# A minibinder against a DUF4426 domain

One isoleucine, set in a helix of the target, touches both the first and third helices of the starting binder. The target is a DUF4426 domain-containing protein from Pseudomonadota, and the minibinder has 66 residues. Every structure and binding effect here is computed, not measured.

Target sequence: MCVKTIWYSTLTGLVLWLISLGVIANELKTDDGYIIHYNVFSSEILPAEVAHSYKIVRSKNQAVLNVVVRKNKDDKSAQTEAVVAKVTAQAVNLAEQLKTLDLRKIEEGEADSKAIYYIATFKVTNEETFNFTVKVDPENKGKEHEIKFSQQFFD

Starting binder: PSKEEKEAFMKDLRKNFGEEVAEEFLEFVREKLKEKGIEDEDEVMDYFMKNFLKALALFQAYKAQQ

Co-folded model of the target and the binder:
């Protein structure tokens, strides 16, 4: 089952909807030098070894929220580095049922191959729509950024 | 992983990310491993599957730089 991500522009009084087939790029570039990547996908995409190592049940009824926080290395470079963050998330379905998602941090690799990501699993049912709120405080500096998006899940 | 498992993984990758992004993602992993002297396709797929979440995080960073 494909997971389709729906996201909204919240910044302008004009909504320009560009349909970008084959591109799944959910990110927020913050005004204080961070880039926050987020996505949701079916747990079934996870290879069996990976799912097992993270104690994730591979199921059409279980999805993964993944959040990655990176910092711009300097003002003149597009290069980034992995950073830690405080990450919290909630999902609310159309029946106003609230799920608090418990994200756990994973750190892997070194130097230019270092990755830090935050994952949570949650139960989904066919055709269920969730409104997500993800809050990120990069490097625990006390400046929290908020991301809101919707996702409908299909078998 | 078996050949069948590798094919299933790529099918799921295309399903969740779309065909174009999935191919870009695989090529990104291939190029990074080439920098480390690894070009064997079975080794590439073994790495990709074992390190999927790490690879995804790095791929997202790469795409943001484009």
């Amino acid at each position: 089952m494909c997971v389709k991500t729906i996201w909204y522009s919240t910044l302008t009084g004009l909504v320009l909807w560009l349909i970008s087939l084959g591109v799944i790029a959910n990110e927020l570039k913050t005004d204080d030098g961070y880039i926050i990547h987020y996505n949701v996908f079916s747990s079934e995409i996870l290879p069996a070894e990976v799912a097992h190592s993270y104690k994730i049940v591979r199921s059409k009824n279980q999805a993964v929220l993944n959040v990655v926080v990176r910092k711009n290395k300097d003002d003149k470079s597009a290069q980034t580095e992995a950073v830690v963050a405080k990450v919290t998330a909630q999902a609310v379905n159309l029946a106003e049922q609230l799920k608090t998602l418990d994200l756990r941090k994973i750190e892997e690799g070194e130097a230019d191959s270092k990755a830090i990501y935050y994952i949570a699993t949650f139960k989904v049912t066919n055709e269920e729509t969730f409104n997500f709120t993800v809050k990120v405080d990069p490097e625990n500096k006390g400046k929290e950024h908020e991301i809101k998006f919707s996702q409908q899940f299909f078998d | 992983p078996s050949k069948e498992e590798k094919e299933a993984f790529m099918k799921d990758l295309r399903k969740n990310f779309g065909e174009e992004v999935a191919e870009e993602f695989l090529e990104f992993v291939r190029e990074k491993l080439k920098e480390k002297g690894i070009e064997d396709e079975d080794e590439v797929m073994d790495y990709f599957m074992k390190n999927f979440l790490k690879a995804l995080a790095l791929f997202q960073a790469y795409k943001a730089q484009q």

Binder helix 1 meets that isoleucine, I45, while helix 3 runs from target P47 across the neighbouring strands. Each candidate is compared with the baseline, the best design so far.

## L to F at position 53, K to E at position 54

In helix 3, binder L53 sits against target L46, Y54, Y117 and I119, and binder K54 against E108 and A115. Predicted affinity falls. The phenylalanine reaches more hydrophobic residues, but the glutamate puts negative charge beside target E108. Repulsion or crowding could be responsible.

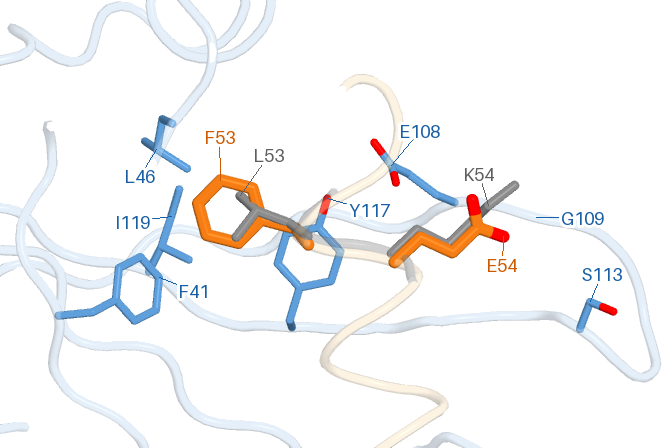
L to F at 53 and K to E at 54 near target L46, E108 and Y117, with old side chains gray, new ones orange and target residues blue. Only one of the repeated predictions is pictured each time, with dashes for its possible hydrogen bonds; only those that persist from model to model count as bonds in the text.

## F to L at position 9, M to Q at position 49

Binder F9 in helix 1 and M49 in helix 3 both rest on target P47. The candidate is predicted to bind far more weakly. Glutamine keeps that contact, while leucine leaves it and only grazes target I45. The proline probably prefers more nonpolar cover.

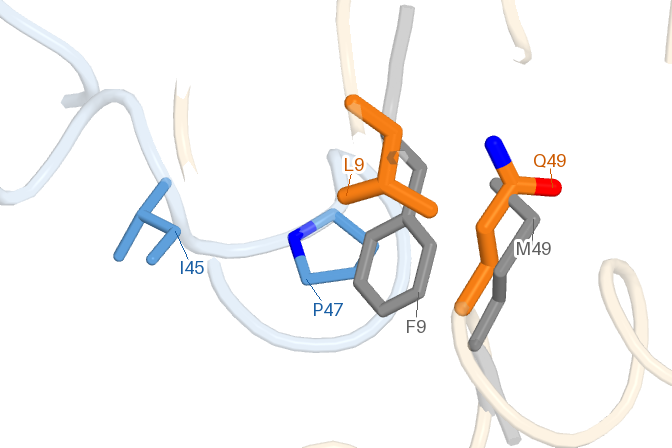
F to L at 9 and M to Q at 49, with target I45 and P47.

## D to Y at position 12, L to K at position 13

Binder D12 touches target I45, which L13 just brushes. The predicted effect is strongly negative. The model cannot place this binder reliably, so contacts offer no explanation.

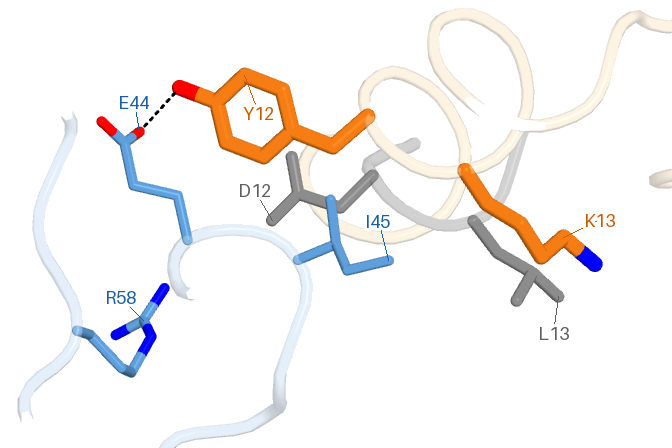
D to Y at 12 and L to K at 13, with target E44, I45 and R58.

## M to F at position 49

Binder M49 lies on target P47, and this time changes alone. The candidate underperforms in silico. Phenylalanine still meets the proline, and other contacts appear, though binder K54 loses target A115. Flexible methionine may simply fit better.

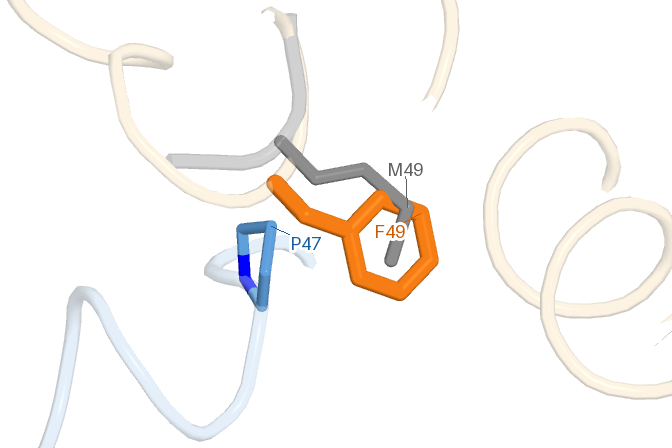
M to F at 49, with target P47.

## L to W at position 53

Binder L53 occupies the hydrophobic patch around target L46 and Y117. Predicted affinity drops sharply. Tryptophan reaches additional residues, including target V64 and N66, but binder K54 loses E108 and L58 loses S113. The large ring probably disturbs the seating of helix 3.

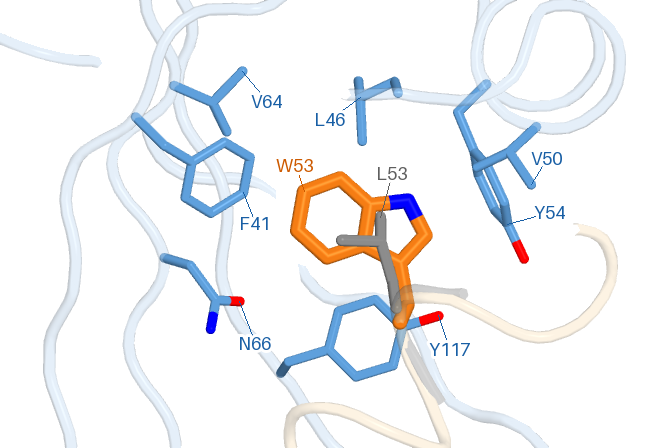
L to W at 53, with target L46, Y54, N66 and Y117.

## L to F at position 13

Binder L13 makes only glancing contact with target I45. This candidate is inferior by the score. The ring meets I45 more fully, so contacts do not explain the decline.

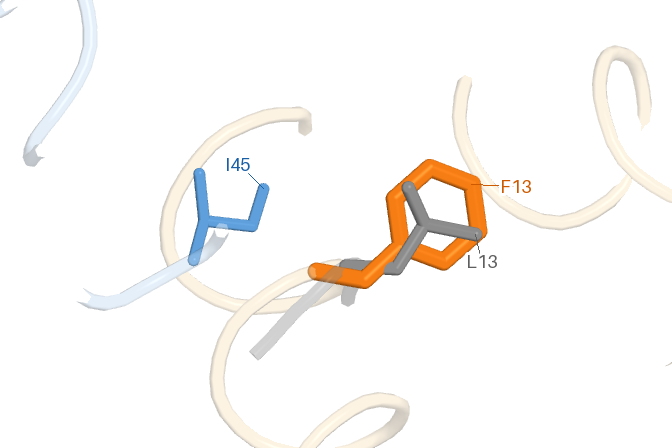
L to F at 13, with target I45.

## L to M at position 13

The same leucine, at the edge of target I45, becomes a flexible chain. Predicted affinity is about unchanged. Methionine settles against I45, apparently to little benefit.

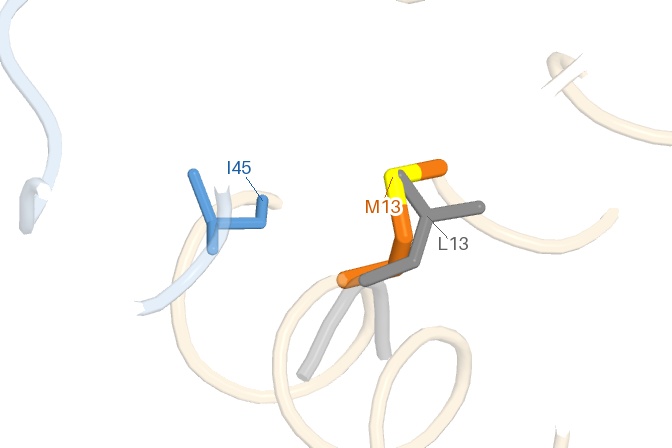
L to M at 13, with target I45.

## L to I at position 13, K to M at position 15

Binder L13 skims target I45, and K15 has no stable partner. The predicted effect is neutral. Isoleucine engages I45 as binder F17 loses it, perhaps an even trade. Methionine finds no lasting contact, and binder Q60 gains a hydrogen bond to target N39.

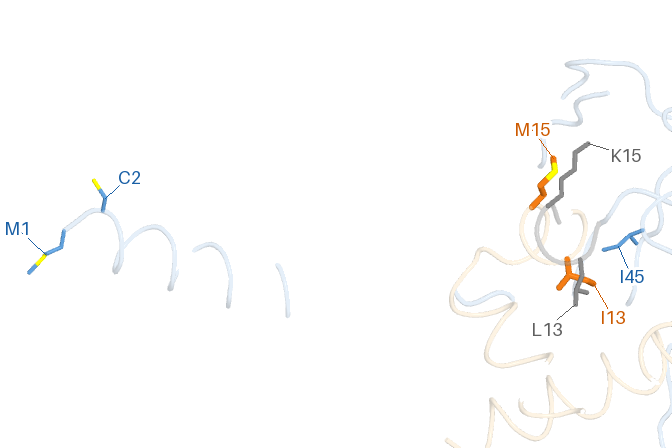
L to I at 13 and K to M at 15, with target M1, C2 and I45.

## L to A at position 13

Binder L13, just reaching target I45, is cut back to a methyl group. The candidate is level with the baseline in silico. Alanine also grazes I45, suggesting that this position contributes little.

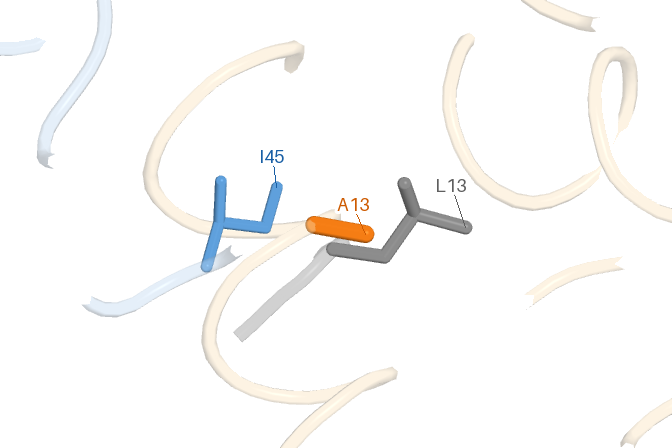
L to A at 13, with target I45.

## K to L at position 54, A to G at position 61

Binder K54 contacts target E108 and A115, and A61, further along helix 3, contacts R70. The pair is predicted to bind more weakly. Leucine keeps only E108, glycine hardly reaches R70, and binder A57 loses target V68. Removing a favorable charge or loosening the helix with glycine could each matter.

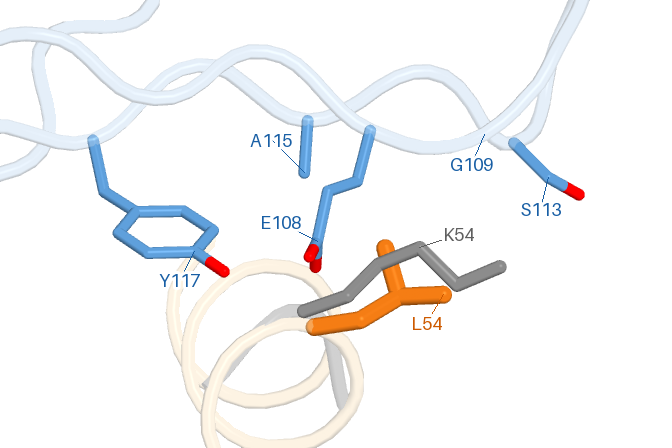
K to L at 54, with target E108, A115 and Y117.

## K to R at position 63

Binder K63, late in helix 3, has no consistent target contact. Predicted affinity rises, and this becomes the baseline. Arginine has no stable partner either. Binder L56 gains target F41 and K54 loses A115, but both changes also accompanied phenylalanine at 49, so the gain is unexplained.

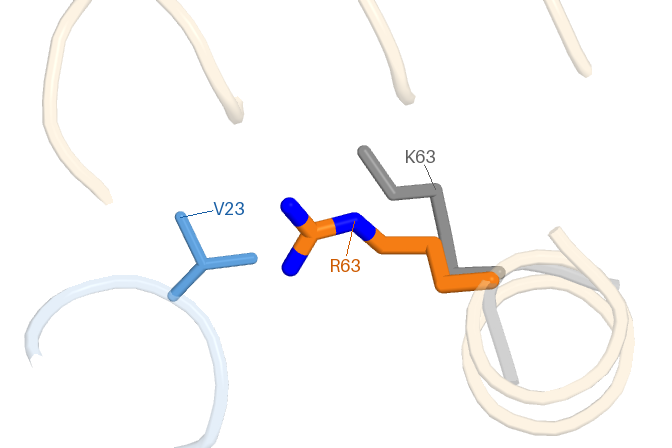
K to R at 63, with target V23.

## D to L at position 12, N to H at position 51

Binder D12 touches target I45, while N51 in helix 3 lacks a regular partner. The candidate outperforms the baseline in silico, and both substitutions carry forward. Leucine lies against target E44 and I45, and histidine hydrogen-bonds to E108. Replacing an acid near E44 with a hydrophobic group may help, as may the new bond, but their shares cannot be separated.

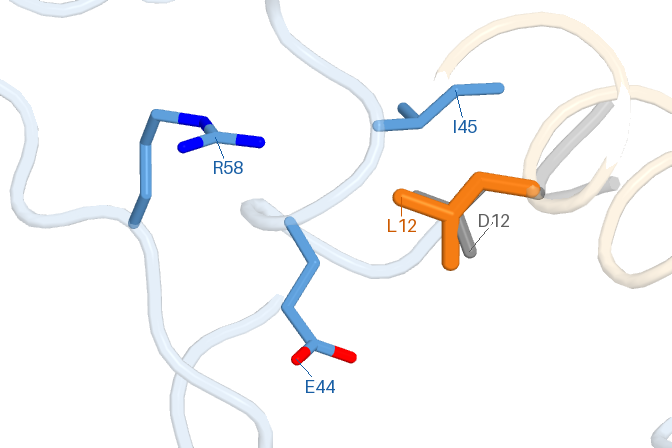
D to L at 12, with target E44, I45 and R58.

## L to M at position 56

Binder L56, in helix 3, now rests against target F41. The candidate is predicted to bind more tightly and becomes the baseline. Methionine keeps F41 and adds target I24; its longer, unbranched chain plausibly bridges these hydrophobic residues.

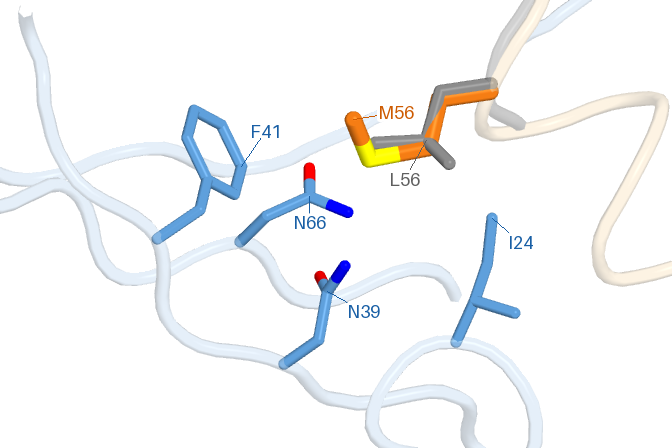
L to M at 56, with target I24, N39 and F41.

## F to L at position 17

In this baseline, binder F17 in helix 1 contacts target I24 and I45. Predicted affinity falls steeply. Leucine holds neither, probably for lack of reach. Binder K15 and N16 also lose hydrogen bonds to the target backbone, although K15 gains a salt bridge to E44.

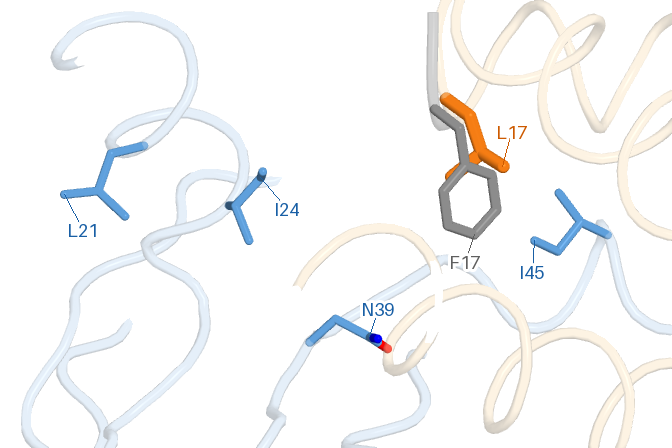
F to L at 17, with target L21, I24 and I45.

## F to Q at position 17

The same ring, against target I24 and I45, gives way to an amide. The two designs are about equal by the score. Glutamine moves to target G22 and V23, hydrogen-bonding to the V23 backbone, while binder V21 picks up I24. These contacts may compensate for losing the ring and the same K15 and N16 bonds.

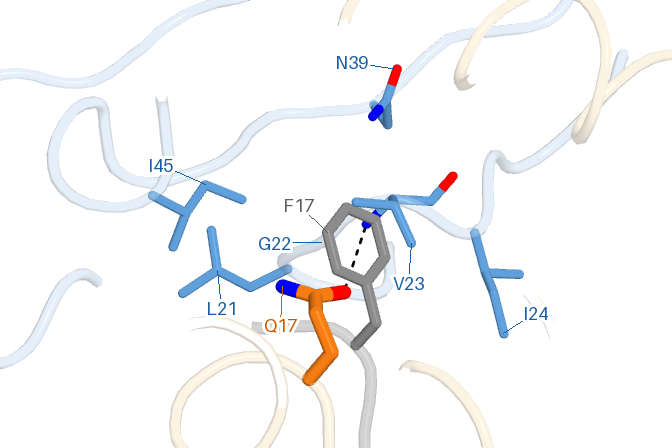
F to Q at 17, with target G22, V23, I24 and I45.

## F to Y at position 17, Q to E at position 60

Binder F17 touches target I24 and I45, and Q60 touches I24 and H37. The predicted effect is negative. Tyrosine has no lasting target contact, while glutamate keeps H37 and trades I24 for a hydrogen bond to N39. Reduced coverage of I24 may contribute, but neither substitution is isolated.

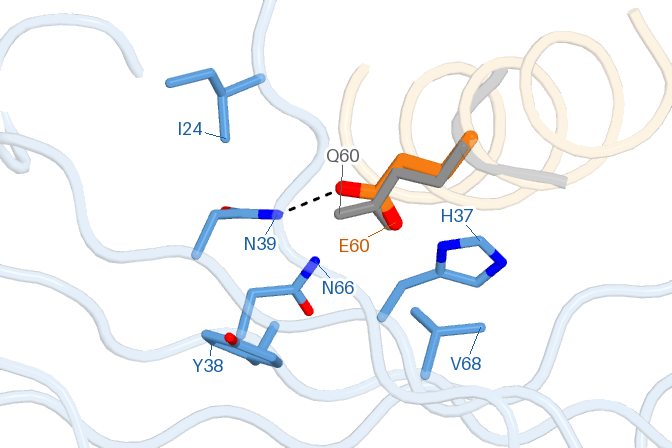
Q to E at 60, with target I24, H37 and N39.

## L to S at position 53, K to L at position 54

Binder L53 contacts target L46, V50, Y54 and Y117, and binder K54 contacts E108 and A115. The candidate is far inferior by the score. Serine retains only Y117, leucine only A115, and the binder shifts on the target. An underfilled hydrophobic patch is a likely cause, though the lost charge may add to it.

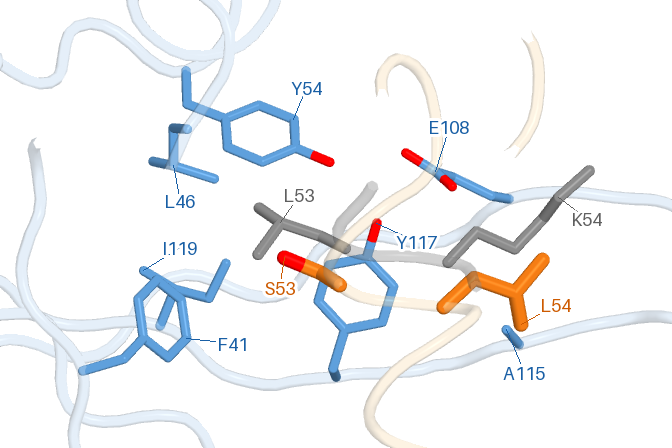
L to S at 53 and K to L at 54, with target L46, Y54, E108 and Y117.

## What the target favors

The best design carries D to L at position 12, N to H at position 51, L to M at position 56 and K to R at position 63. It is predicted to bind far more tightly than the start, and its interface is modelled with confidence.

Final binder: PSKEEKEAFMKLLRKNFGEEVAEEFLEFVREKLKEKGIEDEDEVMDYFMKHFLKAMALFQAYRAQQ

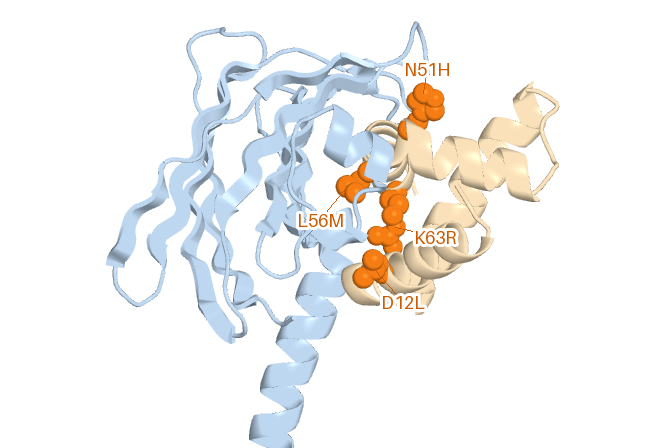
The final complex, with the target pale blue, the binder pale orange and side chains that differ from the start as orange spheres.

The predictions favor well-fitted hydrophobic side chains: leucine at binder position 53 against target L46, V50, Y54 and Y117, methionine at 56 between I24 and F41, and phenylalanine at 9 with methionine at 49 over P47. Binder F52 contacts this region too, but is untested. Position 17 takes phenylalanine or, through different contacts, glutamine, while 13 tolerates several nonaromatic, nonpolar residues.

Near the target's acidic E44 and E108, the predictions favor binder L12, H51 and K54, though all this evidence comes from paired substitutions. Arginine at 63 is preferred for unclear reasons.

They argue against extra aromatic bulk at binder positions 13, 49 and 53, and against leucine at 17. Less certainly, they disfavor serine at 53, an acid at 54 and glycine at 61. On this surface, more contact does not reliably mean higher predicted affinity.